The target is the extracellular membrane protein CFEM domain-containing protein from Pyricularia.

Target sequence: MKTTFFALVGAVFATVALAGKTTSICMSVYNKQLTDSTICTKAGAEYLGNGICCIDSSKAIQKATYESNCDEQSGTVKDTGNACS

Starting antibody Fv, with heavy chain (HC) and light chain (LC) each numbered sequentially: VH: EVKLQESGAELVKPGASVKLSCKASGYTFTDYLMDWVKQRPGQGLEWIGNIDPEDGYINYNEKFKNKATLTVDTSSSTAYMQLSSLTSDDSAVYYCARLVFFNEDGTRSTIDFWGQGTSVTVSS VL: DIVMTQSQKFMSTSVGDRVSITCKASQNIYGHLSWYQQKPGKSPKPLIYWASNRHTGVPDRFTGSRSGTDFTLTISNVQSEDLADYFCEQDYRLPLTFGAGTKLELK

Computed backbone of the complex, before any changes:
Amino acid sequence: MKTTFFALVGAVFATVALAGKTTSICMSVYNKQLTDSTICTKAGAEYLGNGICCIDSSKAIQKATYESNCDEQSGTVKDTGNACS
Amino acid sequence: EVKLQESGAELVKPGASVKLSCKASGYTFTDYLMDWVKQRPGQGLEWIGNIDPEDGYINYNEKFKNKATLTVDTSSSTAYMQLSSLTSDDSAVYYCARLVFFNEDGTRSTIDFWGQGTSVTVSS
Amino acid sequence: DIVMTQSQKFMSTSVGDRVSITCKASQNIYGHLSWYQQKPGKSPKPLIYWASNRHTGVPDRFTGSRSGTDFTLTISNVQSEDLADYFCEQDYRLPLTFGAGTKLELK
């Protein structure tokens, strides 16, 4: 049974230069993107679907918690950097 | 029924190369990663690496990165491992093994099926 | 590398006994631990994943548990067919690593 790992979805991403929220993903030990939304939502971050989490740079604890949740799932956070609100 | 049929025993000379095969049947080959594991008598099990048949991505154990080359042929549902520059330390049983994810989110995995193993003997 | 230590290399038991095989991780691996059974001359077979979940077809006399970095495979009511090597394996970090194994023998 294959778990679906998928590519990043970016709708509008090139023109927003403001600080704020940027996208991140959690990559498994096998270099596949994890899609467990609770990695994101338990950190208090907005889940955008498809394993993509919107991290608020003004909330340092949010990012640290997201990293911890990802680490518990044997993952590593990758900052994909697209604006997300 | 899931089956992993590995190639037959090999007796090879030091310095040679050997290519082992693992033919999968009874499931969709591209849906699961294929792991390779080495077992020497008294040495336990060592993970060599795995390959995703869907996109060809390989995770190697660094210890084996210059020893093993993992490939797949999706048209025949067959995984291969080539071992190069053989020495007596390479004499072992080599298993292919299917890695399964138990959930859609990819967070829980395990090996759920092992091939019968291929014995490789490197004669001095 | 994460070292998985199975401190008992051999264990002797009798049919009907309860035995516990231990495995200690060199660091926190959460529940990312599997147990395998390997009978003489055979390939490994899966027993337990995620520390305590039995694979399909594994008898309920096999139970897995975790306390911190200490993991235990318990076999209640040991049967003669349970003669085998038992290996733990972590999949928290690469490389994946196995314990050295515990050989269960009947008296």

All structures and changes in binding described here are computed predictions, and none has been checked by experiment.

## Variant 1: HC Asp105Ile and LC His32Val

What happens when HC Asp105Ile and LC His32Val enter the starting design together? The pair is predicted to destabilize the complex severely.

In CDR-H3, Asp105 pairs its backbone with target Thr35 and lies against Thr35 and the like-charged Asp36. In CDR-L1, His32 hydrogen-bonds to the backbone of target Glu72, a bond valine's side chain cannot make. The variant has no reliable modelled pose, so its contacts are unknown, and neither mutation can be singled out. The starting design remains the reference.

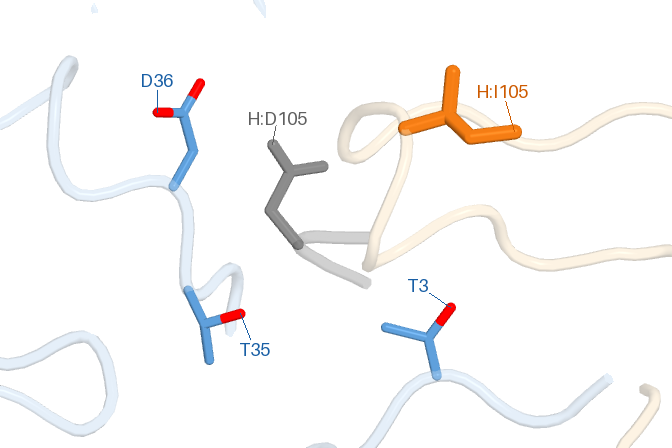
HC Asp105Ile, overlaid on the earlier pose near target Thr3, Thr35 and Asp36, with the old side chain gray, the new one orange and target residues blue. Here and below, any dashes link polar atoms that lie close in one sampled model; the text counts only contacts that most of the models share.

## Variant 2: HC Thr107Gly

How does CDR-H3 respond to HC Thr107Gly? The mutation is predicted to stabilize the complex, and the variant becomes the reference.

Thr107 rests against target Leu34 and Gln73, whereas glycine only grazes them. HC Asp105 loses its contacts with target Thr35 and Asp36, but HC Glu54 gains a salt bridge to target Lys32, HC Leu33 meets that same lysine, and HC Phe101 reaches target Ser28. Removing the branched threonine may let the loop settle more favorably.

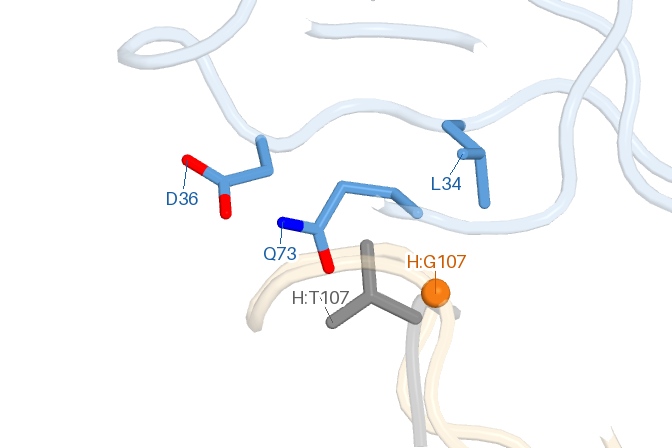
HC Thr107Gly with target Leu34, Asp36 and Gln73.

## Variant 3: LC Arg93Leu

What does LC Arg93Leu do in CDR-L3? The prediction is a less stable complex, so the reference stands.

Arg93 forms a salt bridge with target Asp71 and hydrogen-bonds to the backbone of target Ser74. Leucine makes no lasting contact, and neighboring LC Leu94 loses touch with target Tyr30. This acidic, polar patch probably needs the reach and positive charge that arginine supplies.

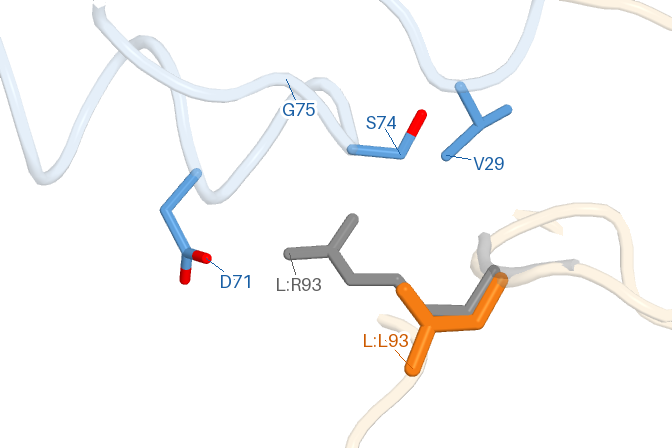
LC Arg93Leu with target Val29, Asp71, Ser74 and Gly75.

## Variant 4: LC His32Ser

How does a smaller polar residue fare in LC His32Ser? It is predicted to destabilize the complex and is not kept.

His32 bonds to the backbone of target Glu72 and leans on Gln73, at the end of a helix. Serine merely brushes target Ser74. It seems too short to replace the ring, and a new backbone hydrogen bond from LC Tyr92 to that serine does not make up the difference.

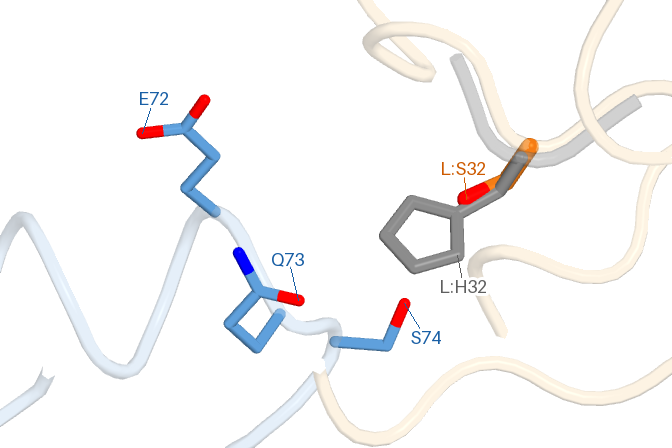
LC His32Ser with target Glu72, Gln73 and Ser74.

## Variant 5: HC Glu104Gln

What follows when HC Glu104Gln removes a charge from CDR-H3? Predicted stability is about the same, and the reference keeps glutamate.

Both side chains only skim target Thr35 and Asp36. Neutralizing an acid near an aspartate could relieve repulsion, but this one appears too loosely engaged for that to matter.

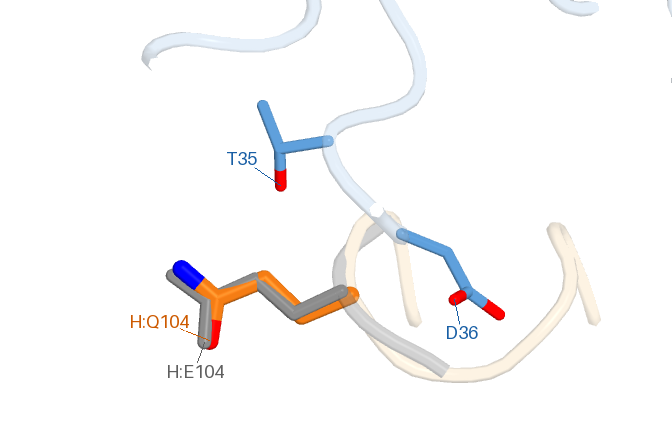
HC Glu104Gln with target Thr35 and Asp36.

## Variant 6: HC Ser109Thr

What does the extra methyl group of HC Ser109Thr bring? It leaves the complex about as stable in the prediction, so serine stays.

In CDR-H3, Ser109 both touches and hydrogen-bonds to target Tyr30. Threonine keeps the touch without the bond. Hydrogen bonds from HC Asn103 to target Thr35 and from LC Arg93 to target Ser74 also disappear. The contacts do not explain why these losses cost so little.

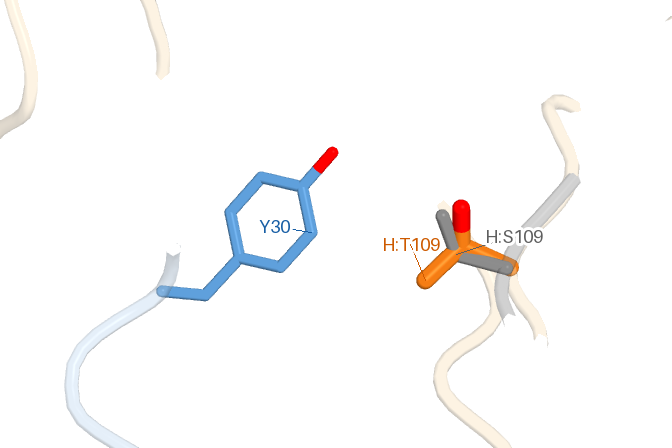
HC Ser109Thr with target Tyr30.

## Variant 7: HC Gly107Phe

What happens when HC Gly107Phe puts a ring in place of glycine? No clear change in stability is predicted, and glycine is retained.

Where glycine has only glancing contact, phenylalanine lies against target Ser28, Tyr30, Leu34 and Gln73, and its backbone bonds to Gln73. However, HC Phe101 gives up target Ser28 and Leu34, and HC Glu54 loses its salt bridge. The gains and losses may cancel. Since so large a residue fits, bulk alone is unlikely to explain threonine's poorer showing.

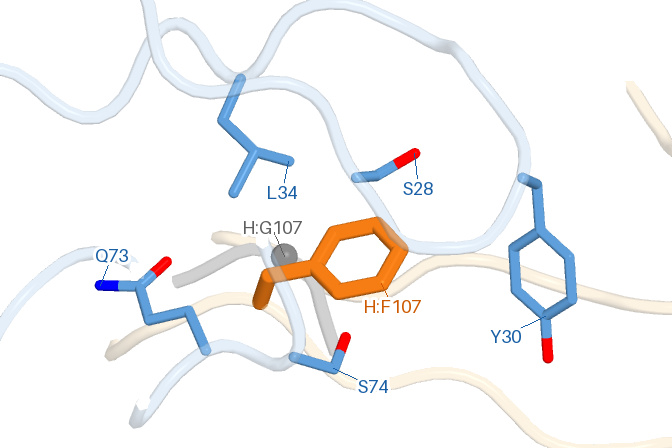
HC Gly107Phe with target Ser28, Tyr30, Leu34, Gln73 and Ser74.

## Variant 8: HC Leu99Tyr

How does HC Leu99Tyr play out at the base of CDR-H3? A large destabilization is predicted, and the reference is unchanged.

Leu99 sits against target Tyr30. The incoming tyrosine keeps that contact and adds a hydrogen bond, but HC Ser109 loses its hold on the same target residue, and HC Asn103 loses a backbone bond to target Thr35. The larger ring probably crowds the site and disturbs the loop, outweighing its own new bond.

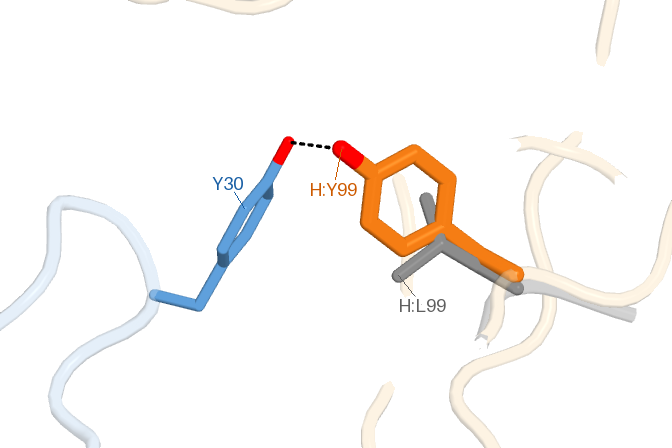
HC Leu99Tyr with target Tyr30.

## Variant 9: HC Phe101Pro

What is the effect of HC Phe101Pro in CDR-H3? The complex is predicted to be neither stabilized nor destabilized appreciably, and phenylalanine stays.

Phe101 spans target Ser28, Tyr30, Lys32 and Leu34, while proline reaches only Lys32. HC Asn103 also loses its backbone pairing with target Thr35 and Asp36, though HC Arg108 gains a hydrogen bond to target Gln73. Proline's rigidity might compensate, but the contacts alone do not account for the result.

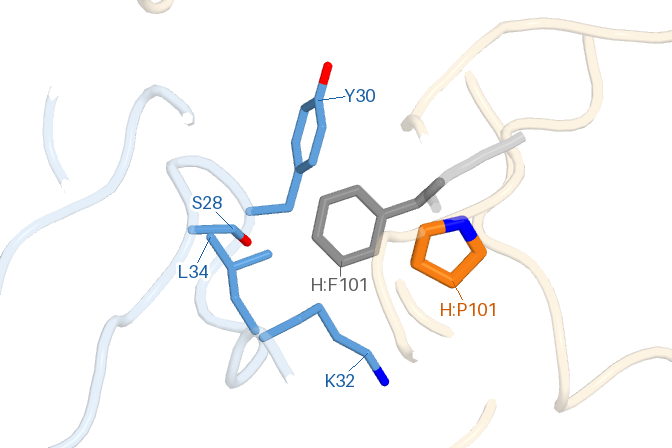
HC Phe101Pro with target Ser28, Tyr30, Lys32 and Leu34.

## Variant 10: HC Asn50Asp

What comes of adding a charge to CDR-H2 with HC Asn50Asp? Computed stability hardly moves, so the mutation is set aside.

Asparagine and aspartate are similar in shape, and each makes only faint contact with target Tyr30. Elsewhere, HC Tyr57 gains contact with that tyrosine, while LC Arg93 lets go of target Ser74. The new charge finds no partner on the target, which may be why it adds nothing.

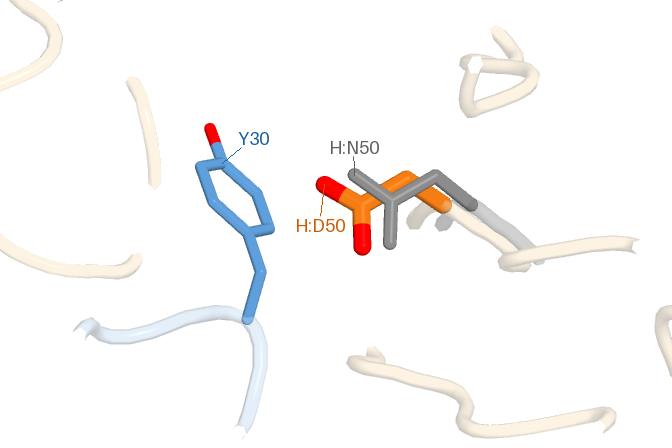
HC Asn50Asp with target Tyr30.

## Variant 11: HC Gly106Asp

How does HC Gly106Asp affect the complex? Its predicted stability stays level, and the reference keeps glycine.

This CDR-H3 position bonds to target Asp36 through its backbone, both before and after the mutation. Aspartate brings a like charge close to that target residue, while HC Gly107 gains a backbone bond to target Gln73. The repulsion may be weak or offset by the new bond.

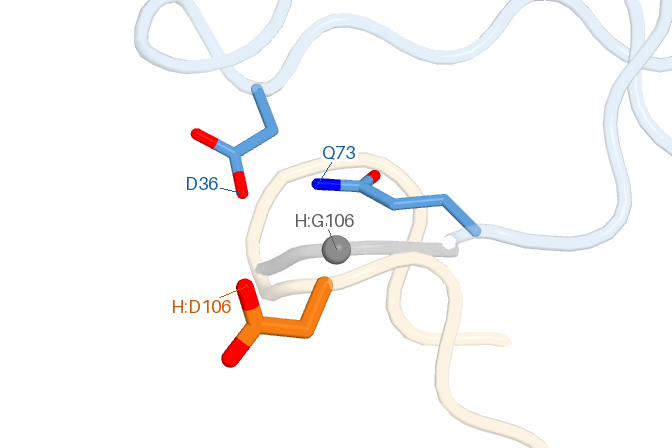
HC Gly106Asp with target Asp36 and Gln73.

## Variant 12: HC Ser109Trp and LC His32Tyr

What results from two larger aromatics, HC Ser109Trp and LC His32Tyr? Together they are predicted to destabilize the complex strongly, and neither is kept.

Tryptophan covers target Ser28, Tyr30 and Lys32 but lacks serine's hydrogen bond to Tyr30. The LC tyrosine bonds to the backbone of target Gln73 instead of Glu72. Meanwhile, HC Phe101 loses target Tyr30, and HC Asn103 loses target Leu34 and Thr35. Crowding of CDR-H3 is plausible, although the two mutations cannot be judged separately.

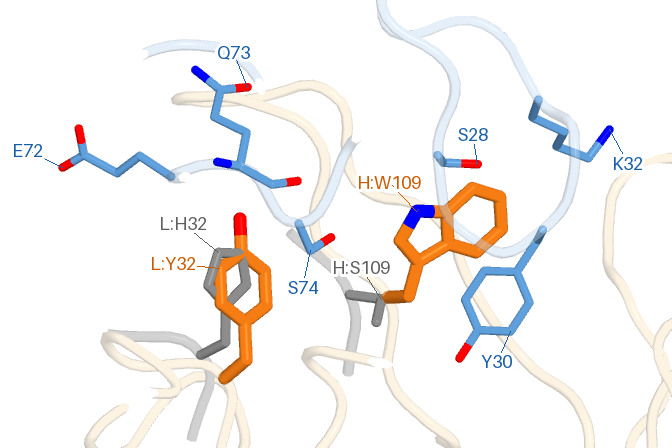
LC His32Tyr and HC Ser109Trp with target Ser28, Tyr30, Lys32, Glu72, Gln73 and Ser74.

## Variant 13: HC Asn59Gly and HC Glu104Tyr

What results from combining HC Asn59Gly and HC Glu104Tyr? The pair is predicted to stabilize the complex, giving a new reference.

In CDR-H2, Asn59 lightly touches target Val29 and Tyr30, and glycine loses even that. Tyr104, like glutamate, only skims target Thr35 and Asp36. The gains lie elsewhere: HC Tyr57 meets target Tyr30, HC Gly107 bonds to target Gln73, and LC Tyr92 meets target Asp71, although HC Gly106 loses its bond to target Asp36. The benefit seems indirect and cannot be assigned to either mutation.

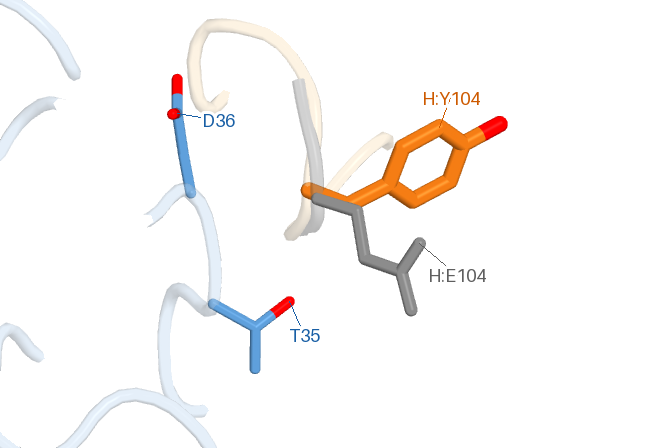
HC Glu104Tyr with target Thr35 and Asp36.

## Variant 14: HC Asn50Leu

How does a nonpolar residue fare in HC Asn50Leu? The prediction shows essentially unchanged stability, so asparagine remains.

In this reference Asn50 lies against target Tyr30, and leucine does likewise, while HC Gly106 regains its bond to target Asp36. With amide, acid and hydrocarbon all tolerated, position 50 appears indifferent to polarity at this size.

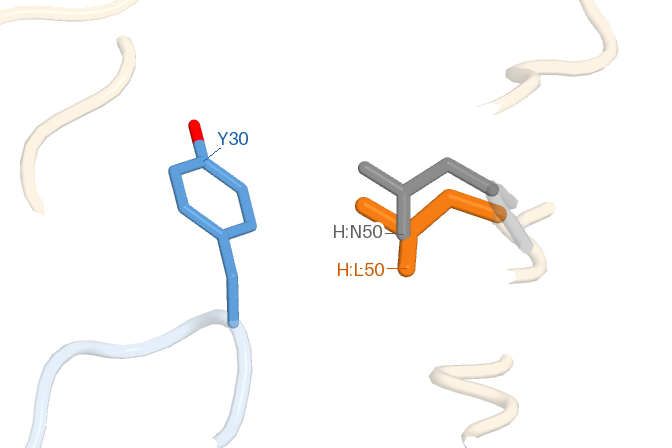
HC Asn50Leu with target Tyr30.

## Variant 15: LC Tyr92His

What does LC Tyr92His change in CDR-L3? It is predicted to stabilize the complex and is carried forward.

Tyr92 hydrogen-bonds to target Asp71 and touches Ser74. Histidine gives up Asp71 and concentrates on Ser74, bonding to it through both backbone and side chain. LC His32 also gains a hydrogen bond to that serine. The smaller polar ring probably allows a closer fit around this target loop residue.

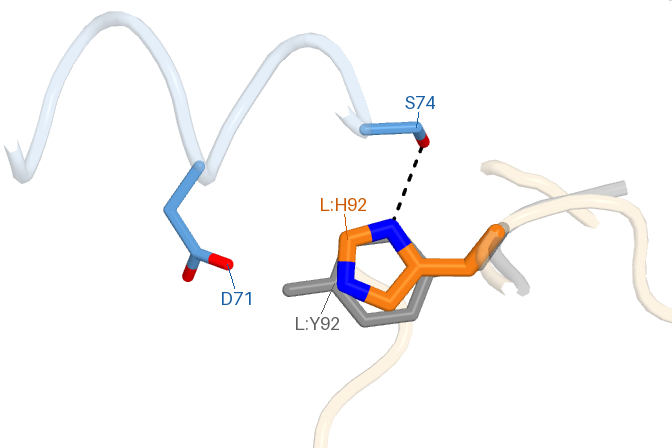
LC Tyr92His with target Asp71 and Ser74.

## What the target asks of a binder

The best design overall carries HC Asn59Gly, HC Thr107Gly, HC Glu104Tyr and LC Tyr92His. It is predicted to form a far more stable complex than the starting design, with a confidently modelled interface.

Final sequence: VH: EVKLQESGAELVKPGASVKLSCKASGYTFTDYLMDWVKQRPGQGLEWIGNIDPEDGYIGYNEKFKNKATLTVDTSSSTAYMQLSSLTSDDSAVYYCARLVFFNYDGGRSTIDFWGQGTSVTVSS VL: DIVMTQSQKFMSTSVGDRVSITCKASQNIYGHLSWYQQKPGKSPKPLIYWASNRHTGVPDRFTGSRSGTDFTLTISNVQSEDLADYFCEQDHRLPLTFGAGTKLELK

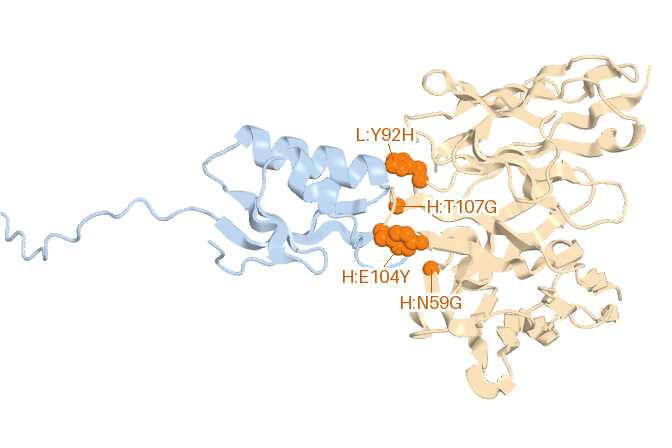
The whole final complex, with the target pale blue, the binder pale orange and side chains that differ from the start as orange spheres.

The predictions favor a heavy chain that surrounds target Tyr30, with compact side chains at HC Leu99 and Ser109 and further contact from HC Leu33, Asn50, Tyr57 and Phe101. The acids HC Asp52 and Glu54 pair with target Lys32, while HC Asn103 pairs its backbone with target Thr35. Glycine or phenylalanine is preferred to threonine at HC 107, and HC Gly59 and Tyr104 are supported only as a pair.

On the light chain, the predictions favor polar side chains along the target stretch from Asp71 to Thr76: histidines at LC 32 and 92 around target Ser74, and a long, positive Arg93 facing target Asp71. They argue against serine at LC 32, leucine at LC 93 and tyrosine at HC 99, and against combining HC Trp109 with LC Tyr32 or HC Ile105 with LC Val32. Added bulk around target Tyr30 brings no predicted gain in these variants, where it tends to displace neighboring contacts.